# Mutations at a minibinder's interface with an NlpC/P60 protein

The minibinder covered a surface built mostly from loops on its target, an NlpC/P60 domain-containing protein from Geobacteraceae. Arginines and acidic residues lay there among aromatic rings and small hydrophobic side chains.

Target sequence: MKYVLLLLLSLLLFARPSSGGELSRFAVAVGPVPVLNTPDPRAVFGGHDGRTLAVDRCGQLRTLEFVALPGTLFTILEELAVPTGAVYRVTSADYSYPSRSGYYIDSRLVHLKETRLPERVRRLPGREEIVARLEGMAGLPYVWGGNIPTGVEALLQLYPPAGHLDQAGRRRWQLSGVDCSGLLYAATDGFTPRNTSSLVGYGSPVVVAGRSVRQIVDCLAPLDLIAWPGHVLVVLDRERIIESRLDCAHPERGVVISPLGERLKVIMATRRPVDRLSADPGTAAREFVVRRWFRVPFPTHLIP

Starting binder, 72 residues: MEKWELRAVQYMDQVIRYTFQSDKGRFAKAIQPGDDGVDVDLDFEFTFLPIEDIDELTFEEVGEKVIEFLNQ

Predicted complex (target, then binder):
């Protein structure tokens, strides 16, 4: 008895966590978390001079994948030391889009957990609420990887600019705006798939193959998705459609409500309506599908 | 000489993203937003690579042009 207790106490002393550096298996977002495709967030937010965002020709932060919502559960695959502390290489059920280079978050935006916690609760808002939220986002800028319409305020604190930013500069630094699929993701409190690659197969098909513009408009319902590889639009009603699209000359003009029939006519000038995208990527690039994902009589608390 | 391979082609929001990996484990990306070429991201330095008639090329053919650029 006495020697067994001493042995167990010694094992507890050797088994206690070492100070610092040990990797927890899980993390939970305490607020919005930018998820990057690079392990070096300071190179993205600040650059060499501390004042520059790492953007392409279109002014877009292509290193941003999405912004994880509060309560998002991450599985930690790797911990990397950086000058600001640590960066975690992670996976999340909220972002199943494949990556060879990995996904990375700043350790300061999450709480470490040693055990798996429940996934983020997903509640589907009512249809009228989603439509109202979409309408309220009209006029927002396009932001690659964006899904927090008002931006991530913490970014100014974590990565302070090395000088003054005007209001527009602060909004860009905070990633204020939405991309094409981020628009619906924001409007649904993160219920819908985050990427267009998933949205082209989301819900059920609307039969559109071989149909004219008028025939397709006549079959559309609110929240139906018009989607193809690389883009998605959301039907508001029989007369209106909403999207966030990038115009590199005017990224501030991202979220646009358009006449449904006119917009669909433009789409159909270069893309065929199909009920399922071709398996051949070159052919699929000239197609579009219509997806019906919102099921009106289905109560939100019973959605799987 | 660093050898690059095309590892993934992904349709993204209004772009095609190409991901490359070298035999030394480095990653590069190319973003194709339109019909005039790609923005190549290597170590967070974006360089525009013009590619004529890019919409007539296969993903593999675009990838080969980017690999040629990465090896300069």
């Amino acid at each position: 008895m006495k020697y067994v207790l001493l042995l167990l106490l010694s094992l507890l002393l050797f088994a206690r966590p070492s100070s610092g550096g040990e990797l927890s298996r899980f993390a939970v977002a305490v607020g919005p978390v930018p998820v990057l495709n690079t392990p070096d967030p300071r190179a993205v937010f600040g650059g060499h001079d501390g004042r520059t965002l790492a953007v392409d020709r279109c002014g877009q932060l292509r290193t941003l994948e999405f912004v994880a919502l509060p309560g998002t559960l991450f599985t930690i695959l790797e911990e990397l030391a950086v000058p600001t502390g640590a960066v975690y290489r992670v996976t999340s059920a909220d972002y199943s889009y494949p990556s060879r280079s990995g996904y990375y978050i700043d350790s300061r935006l999450v709480h470490l957990k040693e055990t798996r916690l429940p996934e983020r609760v997903r509640r589907l808002p009512g249809r009228e609420e989603i439509v109202a939220r979409l309408e309220g986002m009209a006029g927002l800028p396009y932001v690659w990887g964006g899904n927090i319409p008002t931006g991530v305020e913490a970014l100014l604190q974590l990565y302070p600019p090395a000088g003054h930013l005007d209001q527009a500069g602060r909004r860009r630094w905070q990633l204020s705006g939405v991309d094409c699929s981020g628009l619906l993701y924001a409007a649904t409190d993160g219920f819908t798939p985050r990427n267009t690659s998933s949205l082209v197969g989301y819900g059920s098909p609307v039969v559109v193959a071989g149909r004219s513009v008028r025939q397709i408009v006549d079959c559309l319902a609110p929240l139906d998705l018009i989607a193809w590889p690389g883009h998605v639009l959301v039907v508001l009603d029989r007369e209106r459609i909403i999207e966030s699209r990038l115009d590199c000359a005017h990224p501030e003009r991202g979220v646009v409500i358009s006449p449904l029939g006119e917009r669909l006519k433009v789409i159909m000038a270069t893309r065929r309506p199909v009920d399922r995208l071709s398996a051949d990527p070159g052919t699929a690039a000239r197609e579009f599908v219509v997806r019906r994902w919102f099921r009106v009589p289905f109560p939100t608390h019973l959605i799987p | 000489m660093e050898k690059w391979e095309l590892r993934a082609v992904q349709y993204m929001d209004q772009v095609i993203r190409y991901t490359f990996q070298s035999d030394k484990g480095r990653f590069a990306k190319a973003i194709q937003p339109g019909d005039d070429g790609v923005d190549v991201d290597l170590d967070f330095e974006f360089t525009f690579l013009p590619i004529e008639d890019i919409d007539e090329l296969t993903f593999e053919e675009v990838g080969e042009k980017v690999i040629e650029f990465l090896n300069q």

All structures and outcomes described here were predicted by computation, and none was measured in an experiment. Each mutant was made from, and compared with, the best design so far, called the template.

## Q21E

Gln21, on the binder's second strand, had no stable contact with the target. With glutamate there, the modelled interface improved, and the mutant became the template. Glu21 formed a salt bridge with target Arg100, which probably explained the gain, since the side chain acquired a charge with little change in size.

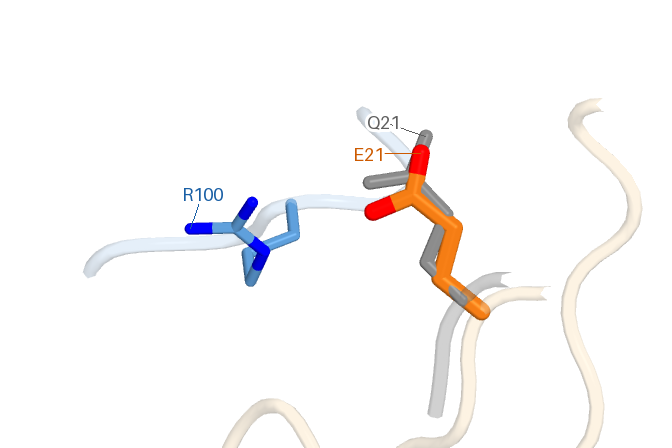
Q21E beside target Arg100, with the old side chain in gray, the new one in orange and the target in blue. These views use one predicted model apiece and draw its polar contacts as dashes; the text counts only contacts that most of the models share.

## E45N/F48E

On the binder's fifth strand, Glu45 hydrogen-bonded to target His48, and Phe48 rested against target Arg57. The double mutant ranked far lower and was discarded. It could not be placed reliably on the target, and either mutation may have been responsible.

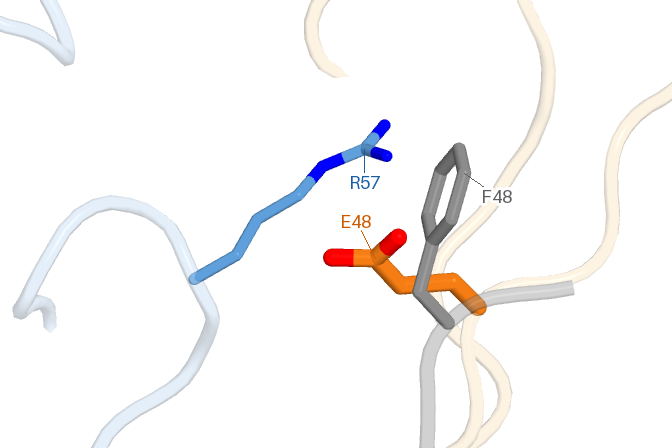
F48E beside target Arg57.

## F27L/D36N

Binder Phe27, on the third strand, lay against target Arg100 and Ser101, while the binder's loop residue Asp36 paired with target Arg57. Predicted affinity was much lower for this mutant, so the template stood. No dependable binding geometry emerged. Losing either an aromatic face or a negative charge beside an arginine could have been costly.

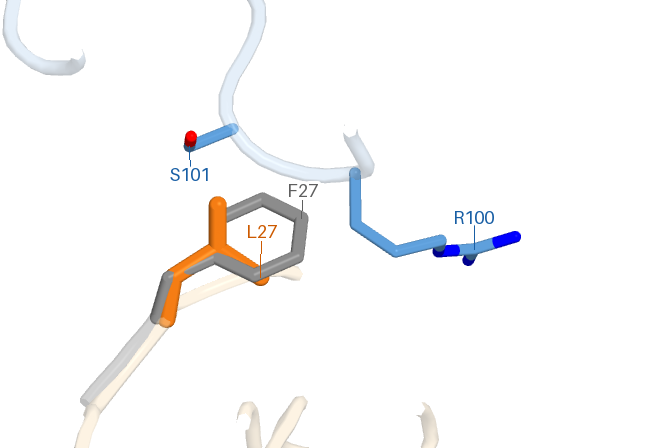
F27L beside target Arg100 and Ser101.

## F27W/I31V

This mutant enlarged binder Phe27, next to target Arg100 and Ser101, and shortened Ile31 on the same strand, which touched target Arg62. It underperformed in silico and was dropped. Both new side chains kept the old partners, so the contacts did not explain the decline.

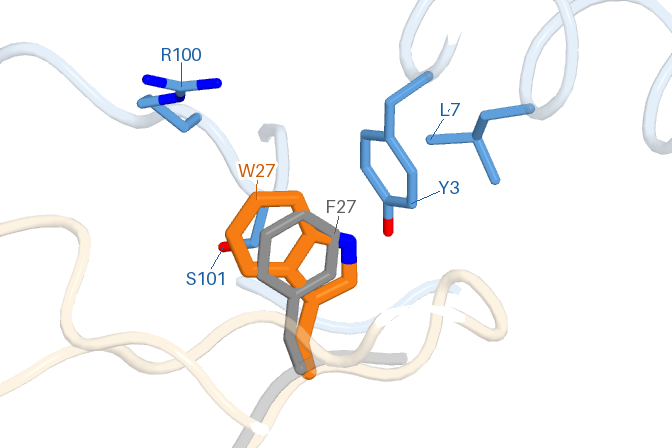
F27W with target Tyr3, Leu7, Arg100 and Ser101.

## E45F

Binder Glu45, the hydrogen-bond partner of target His48, was next replaced alone. The modelled interface deteriorated sharply, and glutamate was retained. The mutant had no convincing placement. Phenylalanine could not supply that hydrogen bond, and this result, together with the earlier Asn45 mutant, suggested a preference for glutamate.

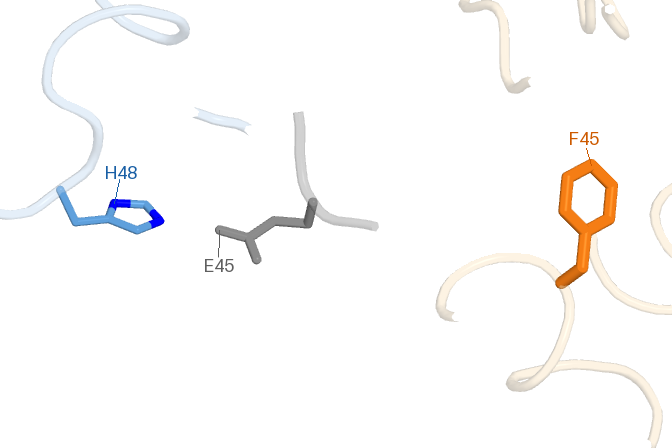
E45F laid onto the template's pose, beside target His48.

## F46R

Phe46, on the binder's fifth strand, sat against target Val55, Asp56 and Arg62. Arginine in its place ranked far lower and was rejected. The binder's position became uncertain. Although arginine might have paired with target Asp56, lost hydrophobic packing and repulsion from target Arg62 plausibly counted for more.

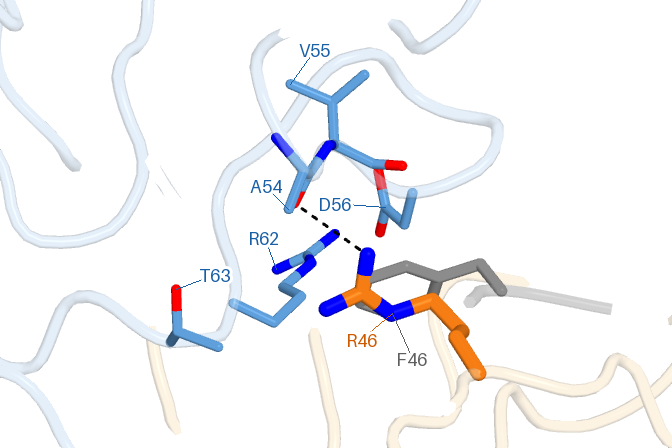
F46R among target Ala54, Val55, Asp56, Arg62 and Thr63.

## F44L

Phe44, in a binder loop, touched target Thr38, Asp40 and Ala43. With leucine, predicted affinity was much higher, and F44L joined Q21E in the template. Leu44 kept target Thr38 and Ala43 but exchanged Asp40 for Val44, while binder Phe59 gained contact with target Pro281. A smaller, branched side chain apparently fitted this largely nonpolar patch better than a flat ring.

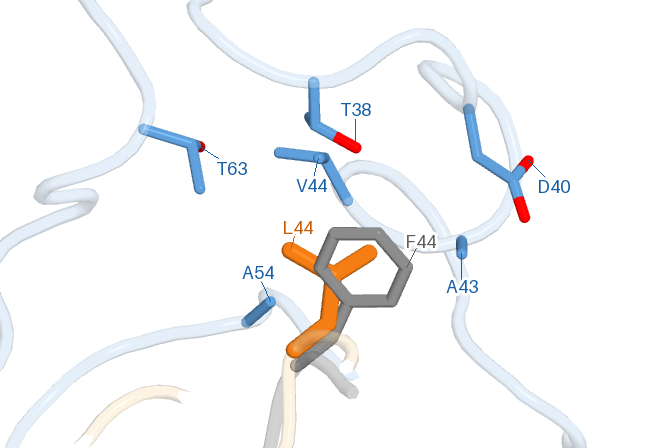
F44L among target Thr38, Asp40, Ala43 and Val44.

## F46W/F48Y

Binder Phe46 contacted target Val55, Asp56 and Arg62, and binder Phe48 contacted target Arg57. Exchanging both for larger, more polar aromatics gave a mutant that ranked lower and was set aside. The new rings kept the same partners, but binder Tyr11 and Phe59 lost contact with target Pro281, and binder Leu44 with target Thr38. The added bulk may have shifted the binder.

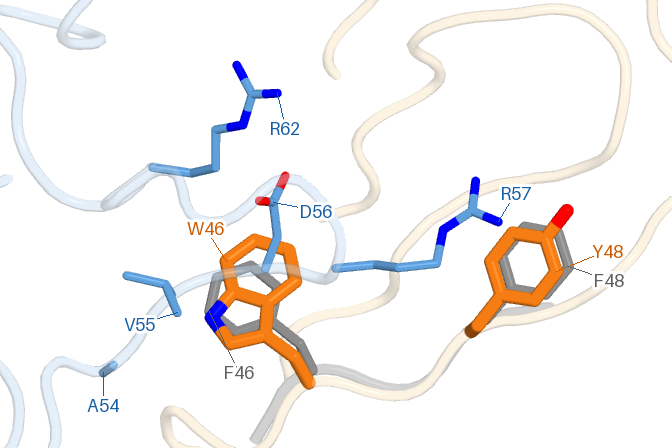
F46W/F48Y beside target Val55, Asp56, Arg57 and Arg62.

## L44H

Histidine replaced binder Leu44, which had nestled against target Thr38, Ala43 and Val44. The modelled interface deteriorated, so leucine stayed. His44 hydrogen-bonded to target Thr38 but, like phenylalanine, touched Asp40 instead of Val44. An aliphatic fit seemed to be worth more here than an extra hydrogen bond.

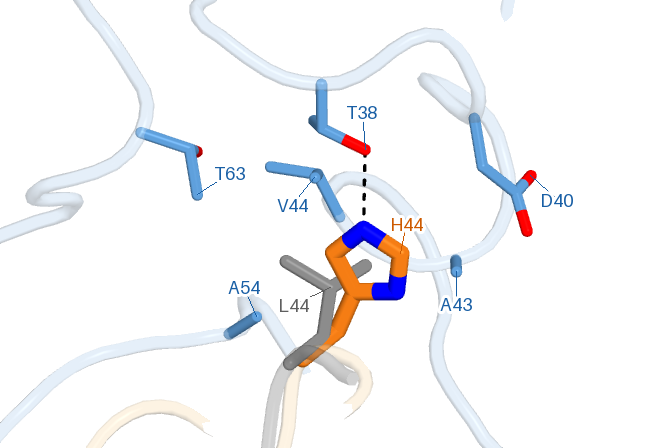
L44H among target Thr38, Asp40, Ala43 and Val44.

## E21G/L44F

Binder Glu21 paired with target Arg100, and binder Leu44 met target Thr38, Ala43 and Val44. Changing both produced a mutant that greatly underperformed in silico and was not kept. No reliable complex was obtained. Restoring Phe44 undid a large gain, but the earlier Phe44 designs had found a binding position, so Gly21 probably added harm by removing the salt bridge and loosening its strand.

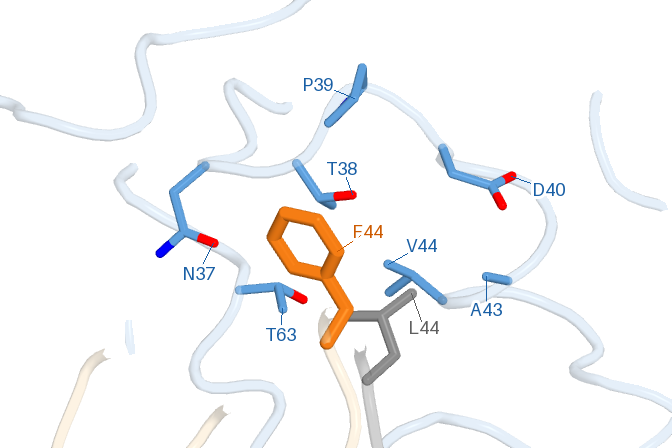
L44F among target Thr38, Asp40, Ala43 and Val44.

## D13K

The binder's loop residue Asp13 hydrogen-bonded to target Tyr142 and the backbone of Cys180, but lay near the like-charged target Asp179. Reversing its charge lowered predicted affinity, and aspartate remained. Lys13 touched target Trp144 and Asp179 and made backbone-mediated hydrogen bonds with Glu65, Tyr142 and Gly230. The bond to target Cys180 disappeared, as did the binder's contacts with target Pro281, and these losses may have outweighed the relief of repulsion.

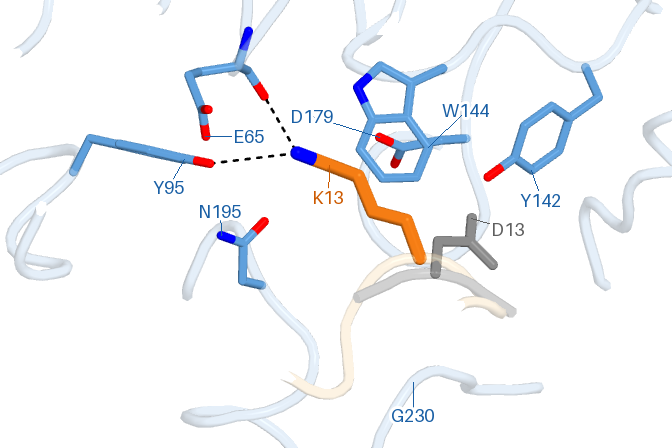
D13K with target Glu65, Tyr142, Trp144, Asp179 and Gly230.

## I31Y/D39E

Binder Ile31 touched target Arg62. Asp39, on the binder's fourth strand, formed a salt bridge with target Arg57 but sat close to the negative target Asp56. The double mutant outperformed the template in silico and replaced it. Tyr31 kept its packing against target Arg62, hydrogen-bonded to that residue's backbone and reached target Trp144. Glu39 preserved the salt bridge without the close approach of like charges. Either change, or both, could have brought the gain.

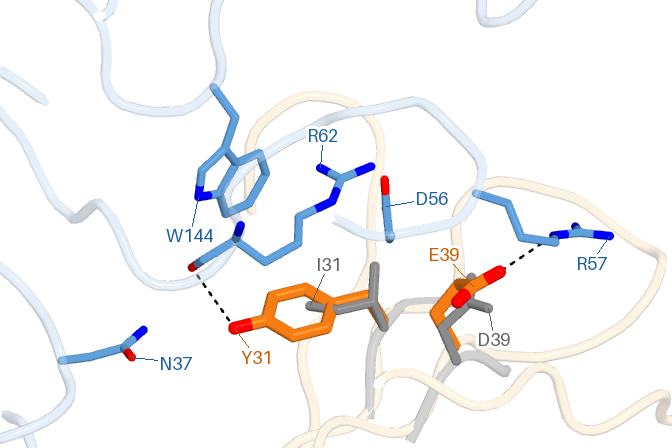
I31Y/D39E with target Asn37, Asp56, Arg57, Arg62 and Trp144.

## E21W

Binder Glu21, still paired with target Arg100, was changed to tryptophan. This mutant ranked lower and was not carried forward. Trp21 lay against the arginine but offered no countercharge, again suggesting that the salt bridge was what mattered at this position.

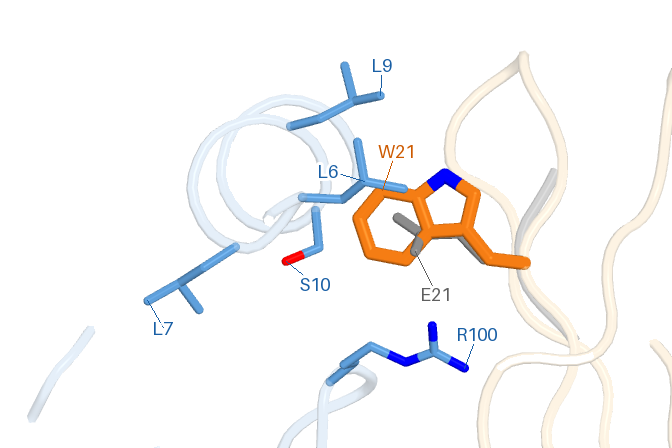
E21W with target Leu6, Leu7, Leu9, Ser10 and Arg100.

## R7K/E39P

Arg7, on the binder's first strand, pressed against the similarly charged target Arg100. Binder Glu39 touched target Asp56 and paired with Arg57. Predicted affinity was far lower after the two mutations, leaving the template unchanged. The mutant could not be positioned with confidence. Proline was the likelier cause, because it removes the charge and tends to disrupt strands, but it was not tested alone.

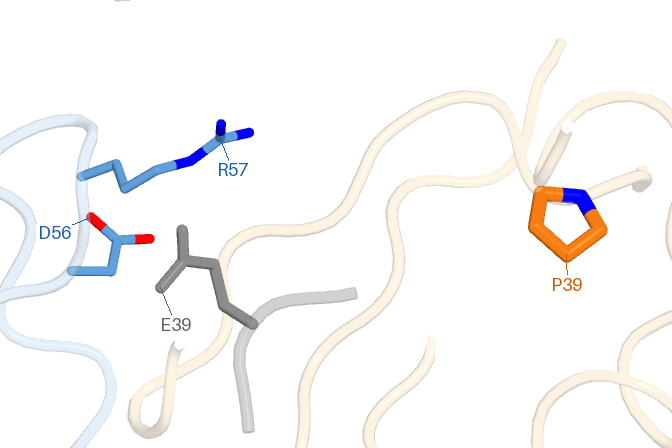
E39P laid onto the template's pose, beside target Asp56 and Arg57.

## R17L

Arg17, on the binder's second strand, formed a salt bridge with target Glu65. With leucine, the modelled interface deteriorated severely, and arginine was kept. Leu17 found no lasting partner. Binder Gln10 and Tyr11 gained hydrogen bonds to target Pro98 and Tyr97, respectively, but these apparently could not make up for the lost charge pair.

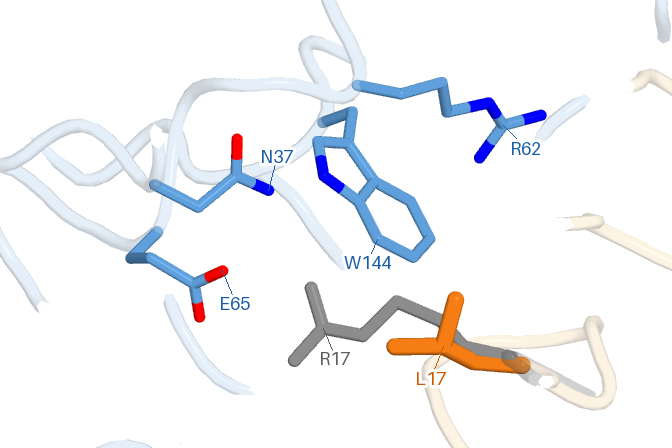
R17L with target Asn37, Arg62, Glu65 and Trp144.

## R7I/V15A

Binder Arg7 lay against target Arg100, and Val15, on the binder's second strand, touched target Trp144. The double mutant ranked higher and became the template. Ile7 and Ala15 each kept the old partner. Removing repulsion from target Arg100 while preserving packing was a plausible reason, although the contribution of the smaller Ala15 could not be separated.

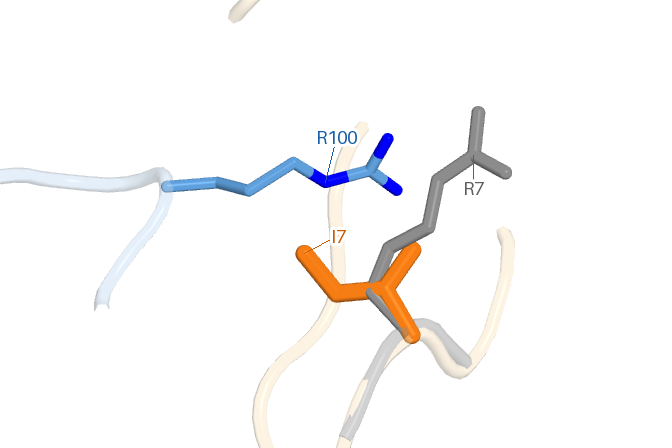
R7I beside target Arg100.

## R7I/V15A/Q21E/I31Y/D39E/F44L

The best design overall carried these six mutations. It ranked far higher than the starting binder, and its interface was predicted with confidence.

Final sequence: MEKWELIAVQYMDQAIRYTFESDKGRFAKAYQPGDDGVEVDLDLEFTFLPIEDIDELTFEEVGEKVIEFLNQ

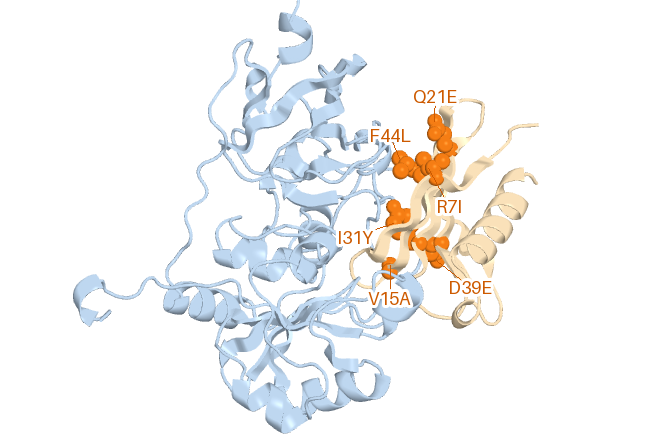
The final complex, with the target in pale blue, the binder in pale orange and side chains that differ from the start as orange spheres.

## What this target wants from a binder

The predictions favored complementary polar partners: binder Arg17 for target Glu65, binder Glu21 for target Arg100, and binder Asp13 for target Tyr142 and Cys180. They also favored Glu45, although its bond to target His48 was not among the final contacts. For packing, they preferred leucine at binder position 44, against target Ala43 and Val44, and phenylalanine at 46, against target Val55 and Arg62.

Evidence from paired mutations was less direct. It supported binder Asp36, Glu39 and Phe48 around target Arg57, binder Ile7 and Phe27 beside target Arg100, and binder Ala15 and Tyr31 against target Trp144. The predictions disfavored removing salt bridges, placing rings at binder position 44 or positive charges at 13 or 46, and combinations that enlarged the interface phenylalanines or put glycine or proline into strands.